# Side-chain changes in a minibinder against primosomal replication protein N

The target is primosomal replication protein N (PriB) from Gammaproteobacteria, which helps restart stalled DNA replication.

Target sequence: MQNHCVLTGQVVAIEPVRITPAGVPRQRIWLEHRSRQQQAGQPRAVEARIALILVGQQRIEAAARIREGSQVQASGFIARSGHRGEAQDRLELHIEQLDHLD

Starting binder, 83 residues: MFEKLKELLKSINKKNLAKIFDYIYEFQGGDISTEEFIEKLKEVGLPPEDQKEVVELYRKMAKEFDYEKIQRELEKLKKELGV

In silico complex, binder last:
């Protein structure tokens, strides 16, 4: 089963690192995507916001230079949010790779 | 610690073993609480002492190794157990 998403956008919020119940660091970063896409042969402006989920110290440290305003390419898999206090049907992008573009 | 985890899991049938690894991935990522994880382990038939021991083993691994190392070792363990 395929589940791989690639999205470019601008970081609009960086939440503090938290420690999961398993003792693993986790960080949520918010990405805003804006583009023009073709839909039925017509251009359409698209805007989307999605949470990027970084799990593990190495991945979080690799992203430490990213700030609000950074342009990034994010890739990974889509999953429903399981975090208590959030809408359960919200989708999140679990990061396999996060590249700073600027 | 990875050998101890293997010992706890080696007698479990492959169907339930695949579920246990899925539950470990959910727990490590913070998608479920410790209590939810323990209930899921109970559902697949781990004795109560083993349920707690799996949690303790993972937390010890998380203190000693980074996440990427743990993932590599978990993948090795899955292959060794036939999952």
């Amino acid at each position: 089963m395929q589940n791989h998403c690639v999205l470019t956008g601008q970081v609009v919020a960086i939440e503090p690192v938290r420690i999961t119940p398993a003792g693993v660091p986790r960080q949520r970063i918010w990405l805003e995507h804006r583009s023009r896409q073709q839909q039925a042969g017509q251009p359409r402006a698209v805007e989307a916001r999605i949470a990027l989920i970084l799990v593990g110290q190495q991945r979080i440290e690799a992203a430490a230079r990213i700030r609000e305003g950074s342009q990034v390419q994010a890739s990974g898999f889509i999953a429903r949010s399981g975090h208590r206090g959030e809408a359960q049907d919200r989708l999140e992008l679990h990061i396999e790779q996060l590249d700073h573009l600027d | 610690m990875f050998e101890k985890l293997k010992e706890l899991l080696k007698s479990i049938n492959k169907k339930n073993l695949a579920k246990i690894f899925d539950y470990i991935y959910e727990f490590q990522g913070g998608d479920i609480s410790t209590e939810e994880f323990i209930e899921k382990l109970k559902e697949v038939g781990l004795p109560p002492e083993d349920q707690k021991e799996v949690v303790e083993l993972y937390r010890k691994m998380a203190k000693e190794f980074d996440y990427e190392k743990i993932q590599r070792e978990l993948e090795k363990l899955k292959k060794e157990l036939g999952v």

The site spans the target's strands and loop from T20 to R26, a strand-to-helix stretch from V55 to R59, and the R80 to R84 segment with nearby strand residues F77, E92 and H94. All structures and effects on binding here are computed, not measured. Each variant is made from the running best, initially the starting binder, and compared with it.

## Y58L

Binder Y58, in helix 4, rests against target A22 and V24. When introduced into this binder, Y58L is predicted to improve binding greatly. Leucine only grazes A22, but binder Q28 now meets A22 and binder D66 hydrogen-bonds to the backbone of target Q58. Removing the bulky ring may let neighboring residues settle closer. Y58L is carried forward.

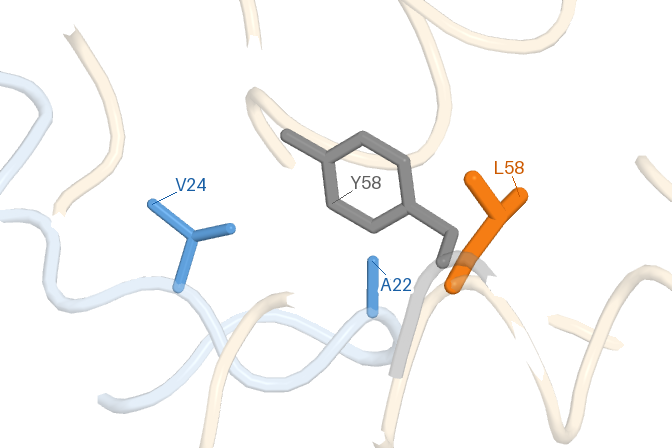
Y58L beside target A22 and V24, with the old side chain gray, the new one orange and target residues blue. The close-ups each come from a single predicted structure, whose polar contacts are dashed; the discussion ignores those that don't recur across predictions.

## F27V

Binder F27, in helix 2, lies against target P21 and A22. After F27V, the binder likely binds far more loosely, and the model cannot place it reliably. The short, branched valine probably cannot cover this nonpolar loop as the ring does. F27 stays.

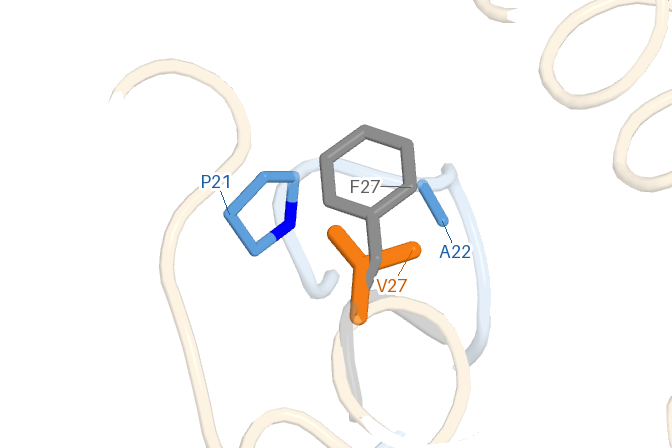
F27V overlaid on the earlier pose, with target P21 and A22.

## E68Q

Binder E68, in helix 5, forms a salt bridge with target R59. Consider E68Q, which is predicted to leave binding about the same. Glutamine hydrogen-bonds to the backbone of target V55, and binder D66 to that of target Q57, perhaps offsetting the lost charge pair. The change is not kept.

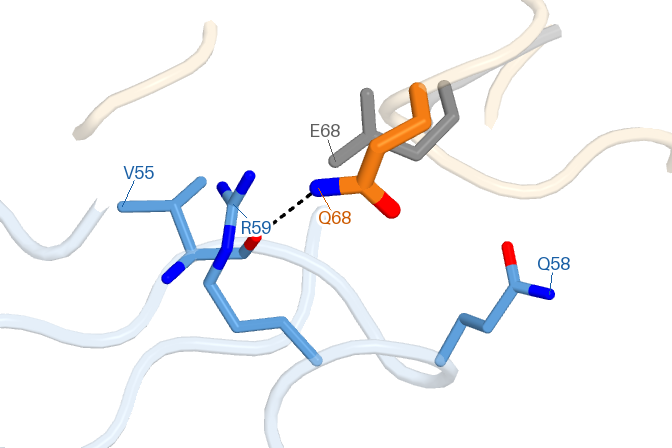
E68Q with target V55, Q58 and R59.

## A62Y

Binder A62, in helix 4, sits against target G23. Our model suggests that A62Y severely hinders recognition of the target. Tyrosine meets target V24 instead, and binder D66 loses its hold on target Q58, although binder E68 now touches that residue. The close approach to glycine seems to leave room for only a small side chain. A62 stays.

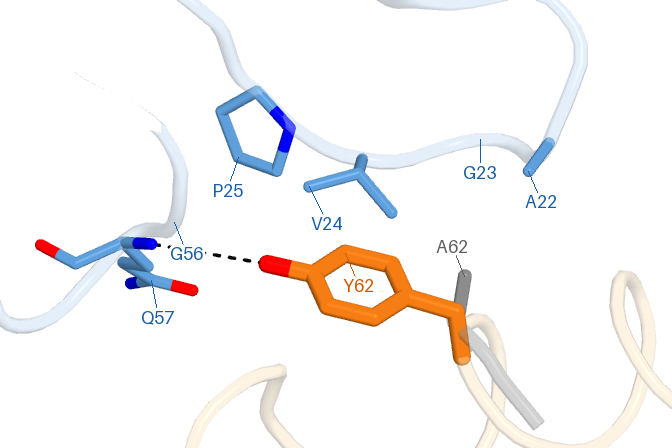
A62Y with target A22 to P25, G56 and Q57.

## Q28D

Binder Q28, in helix 2, hydrogen-bonds through its backbone to target T20 and touches A22. Introducing Q28D is predicted to impair binding severely. No dependable pose emerges, possibly because a short carboxylate is costly to bury beside this largely nonpolar loop. Q28 stays.

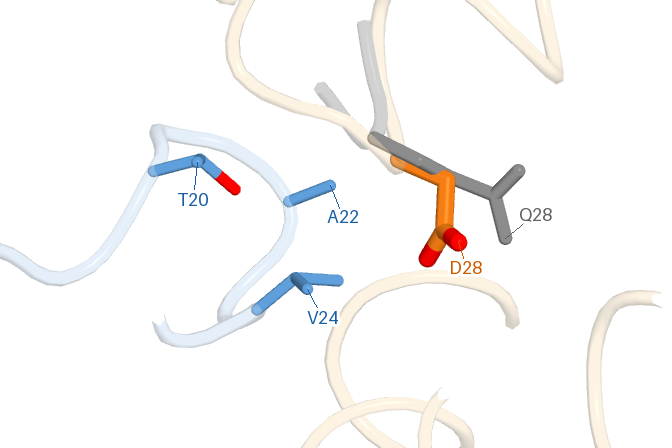
Q28D overlaid on the earlier pose, with target T20, A22 and V24.

## D31E and E36N

Binder loop residue D31 forms a salt bridge with target R26 but lies near the like-charged target E92. Binder E36, in helix 3, has no steady partner. After D31E and E36N, the binder is expected to bind much as before. E31 keeps both the attraction and the repulsion, and N36 makes no lasting contact, which may explain the tie. Neither change is kept.

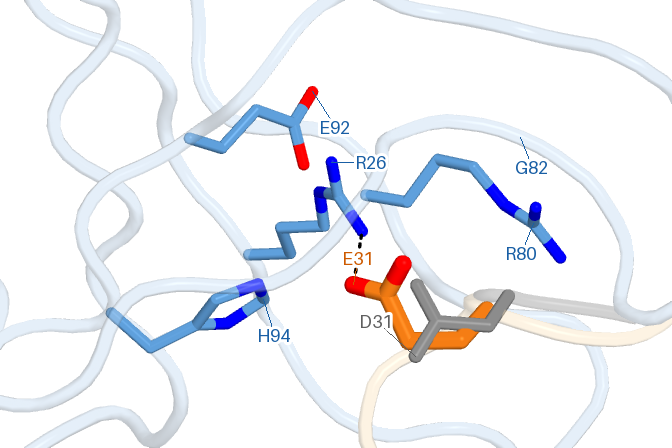
D31E with target R26, R80, G82, E92 and H94.

## D31K and E68D

Binder D31 pairs with target R26, and binder E68 with target R59. Consider D31K with E68D, which together are predicted to improve binding. D68 keeps its salt bridge, while K31 hydrogen-bonds to the backbone of target R80 and pairs backbone to backbone with R84. Binder E26 and I32 now lean on R84 and binder E36 hydrogen-bonds to target H83, though binder G29 loses its backbone bond to R26.

The charge reversal may draw the binder loop toward the target's R80 to R84 segment, but neither change is tested alone. Both are carried forward.

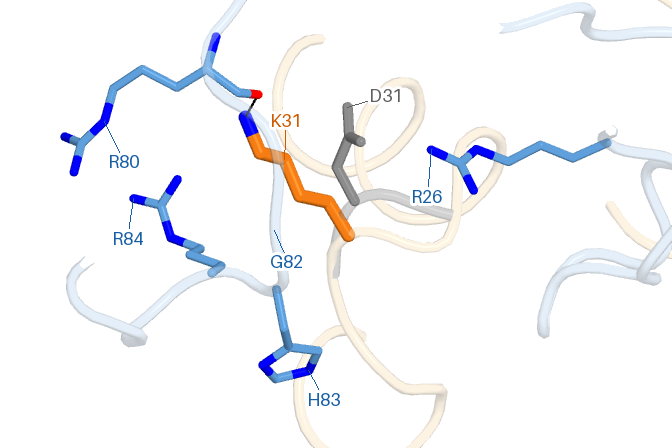
D31K with target R26, R80, G82, H83 and R84.

## Q28I

Binder Q28 now touches target A22 and V24, alongside its backbone bond to T20. Our model suggests that Q28I strongly hinders recognition. Isoleucine retains the T20 and A22 contacts but not V24, a small loss that hardly explains so large a drop. Taken with Q28D, it suggests a preference for glutamine's longer, neutral, polar side chain. Q28 stays.

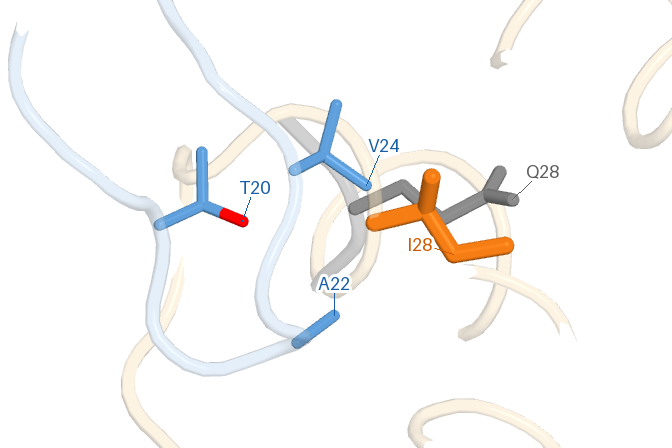
Q28I with target T20, A22 and V24.

## Y67E

Binder Y67, in helix 5, covers target V24, V55 and G56. When introduced into this binder, Y67E greatly impairs predicted binding. The model finds no convincing arrangement for the complex, probably because a charge replaces an aromatic ring on a hydrophobic patch. Y67 stays.

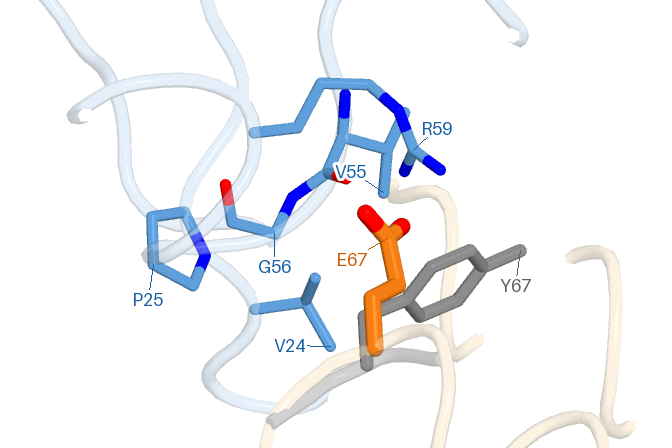
Y67E overlaid on the earlier pose, with target V24, P25, V55, G56 and R59.

## F27L and K31H

Binder F27 rests on target P21 and A22, while binder K31 bonds to the target backbone at R80 and R84. After F27L and K31H, the binder is expected to bind far more loosely. L27 keeps both partners, but H31 only brushes target R80, H83, E92 and H94. Binder E26 and I32 let go of R84, while binder G29 regains its bond to target R26. The weakened grip around R84 is a plausible cause, though the smaller side chain at 27 may contribute. Neither change is kept.

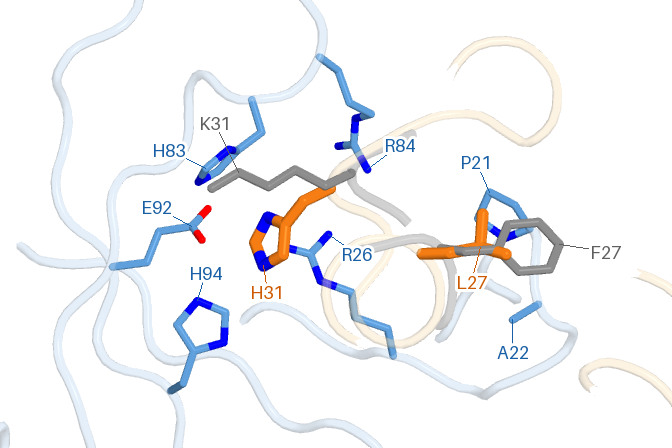
K31H and F27L with target P21, A22, R26, H83, R84, E92 and H94.

## G29L

Binder G29, in helix 2, makes only glancing contact with target T20 and R26. Consider G29L, which improves modelled binding. Leucine reaches target V55 and its backbone hydrogen-bonds to R26, although binder K31 now lies near that arginine's positive charge. The added hydrophobic contact and leucine's greater helix propensity may outweigh the repulsion. G29L is carried forward.

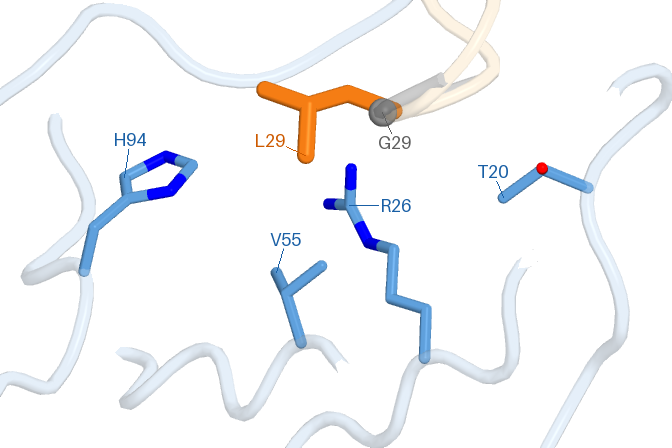
G29L with target T20, R26, V55 and H94.

## L29F

Binder L29 touches target V55 and bonds through its backbone to R26. Our model suggests that L29F hinders recognition. Phenylalanine keeps both contacts and spreads over target R26, I53 and H94. Binder K31, however, loses its bonds to target R80 and R84 and rests on G82. The larger ring appears to gain contact at the neighboring binder loop's expense. L29 stays.

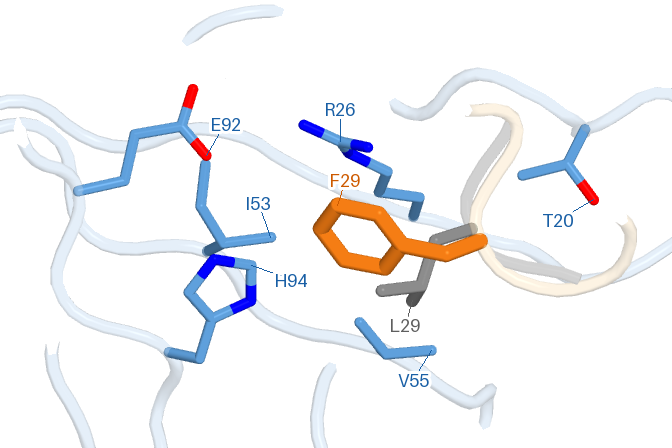
L29F with target T20, R26, I53, V55, E92 and H94.

## F27M and K31D

Binder F27 covers target P21 and A22. Binder K31, though near target R26, bonds to the backbones of R80, G82 and R84 and forms a salt bridge with E92. Introduced together, F27M and K31D are predicted to impair binding. M27 keeps the ring's partners and adds backbone bonds to target T20 and A22, whereas D31 merely rests on G82. Losing the lysine's polar network is a likely reason, but the two effects cannot be separated. Neither change is kept.

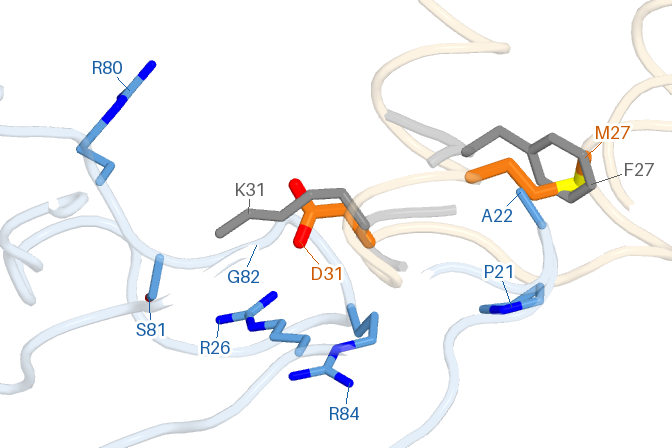
K31D and F27M with target P21, A22, R26, R80, G82 and R84.

## E26A and Q28D

Binder E26, in helix 2, forms a salt bridge with target R84, and binder Q28 contacts target T20 and V24. After E26A and Q28D, the binder is expected to bind much more loosely, and its placement becomes uncertain. Q28D alone does the same in an earlier background, so the cost of removing the salt bridge is unclear. Neither change is kept.

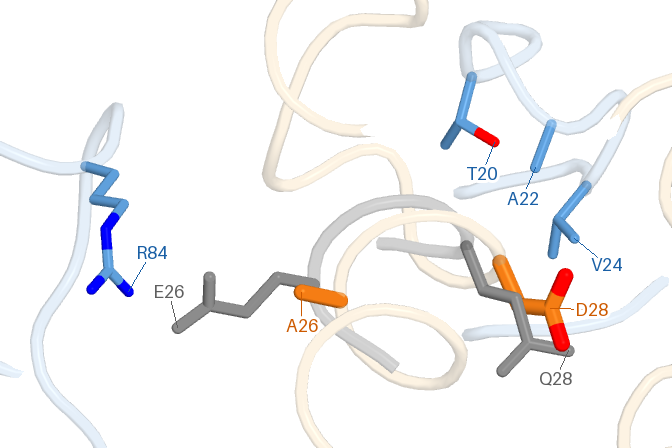
Q28D and E26A overlaid on the earlier pose, with target T20, A22, V24 and R84.

## L29S

Binder L29 supplies a backbone bond to target R26 and nonpolar contact with V55. Consider L29S, which is predicted to worsen binding. Serine retains both partners and binder Y25 gains target F77 and H94, but binder K31 loses its backbone pairing with target R84. Together with L29F, this suggests that a medium-sized hydrophobic residue best positions the adjoining binder loop. L29 stays.

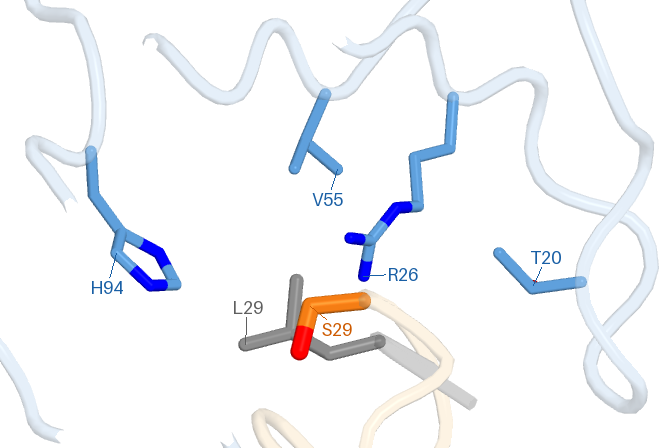
L29S with target T20, R26, V55 and H94.

## L58M

Binder L58 only skims target A22. Our model suggests that L58M has little effect on recognition. Methionine touches A22 just as lightly, while binder K31 and K40 no longer sit close to target R26 and R84, respectively. Either nonaromatic side chain seems to avoid the crowding inferred for tyrosine. L58 stays.

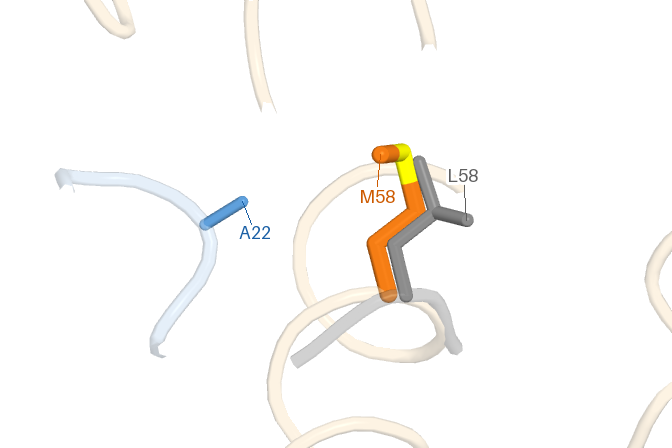
L58M with target A22.

## The design with G29L, D31K, Y58L and E68D

The best design overall is the G29L variant, which also carries Y58L, D31K and E68D. It is predicted to bind far better than the start, and its interface is modelled with confidence.

Final sequence: MFEKLKELLKSINKKNLAKIFDYIYEFQLGKISTEEFIEKLKEVGLPPEDQKEVVELLRKMAKEFDYDKIQRELEKLKKELGV

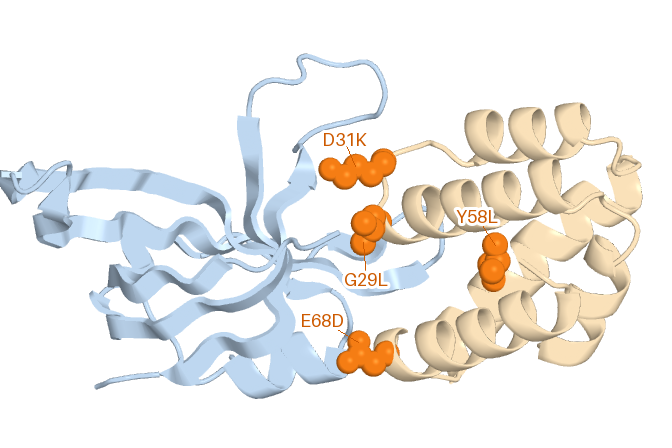
The final complex, with the target pale blue, the binder pale orange and side chains that differ from the start as orange spheres.

## What this target wants from a binder

Around target T20 to V24 and V55, the predictions favor a close, largely nonpolar fit. The binder supplies aromatic rings at 27 and 67, glutamine at 28, a medium-sized leucine at 29 and a small alanine at 62, with leucine or methionine at 58. Binder R59 adds a hydrogen bond to the backbone of target P21, though it is never varied.

The rest of the favored interface is mainly polar. Binder K31 engages the target backbone at R80, G82 and R84 and pairs with E92, supported by binder E26 and I32 on target R84 and binder E36 on target H83. Binder D66 bonds to the backbones of target Q57 and Q58. An acid at binder position 68 pairs with target R59, although glutamine serves about as well as glutamate.

The predictions disfavor aspartate or isoleucine at binder position 28, glutamate at 67, valine at 27, tyrosine at 58 or 62, and glycine, serine or phenylalanine at 29. They also disfavor variants that loosen the network around binder K31, even when those add contacts elsewhere.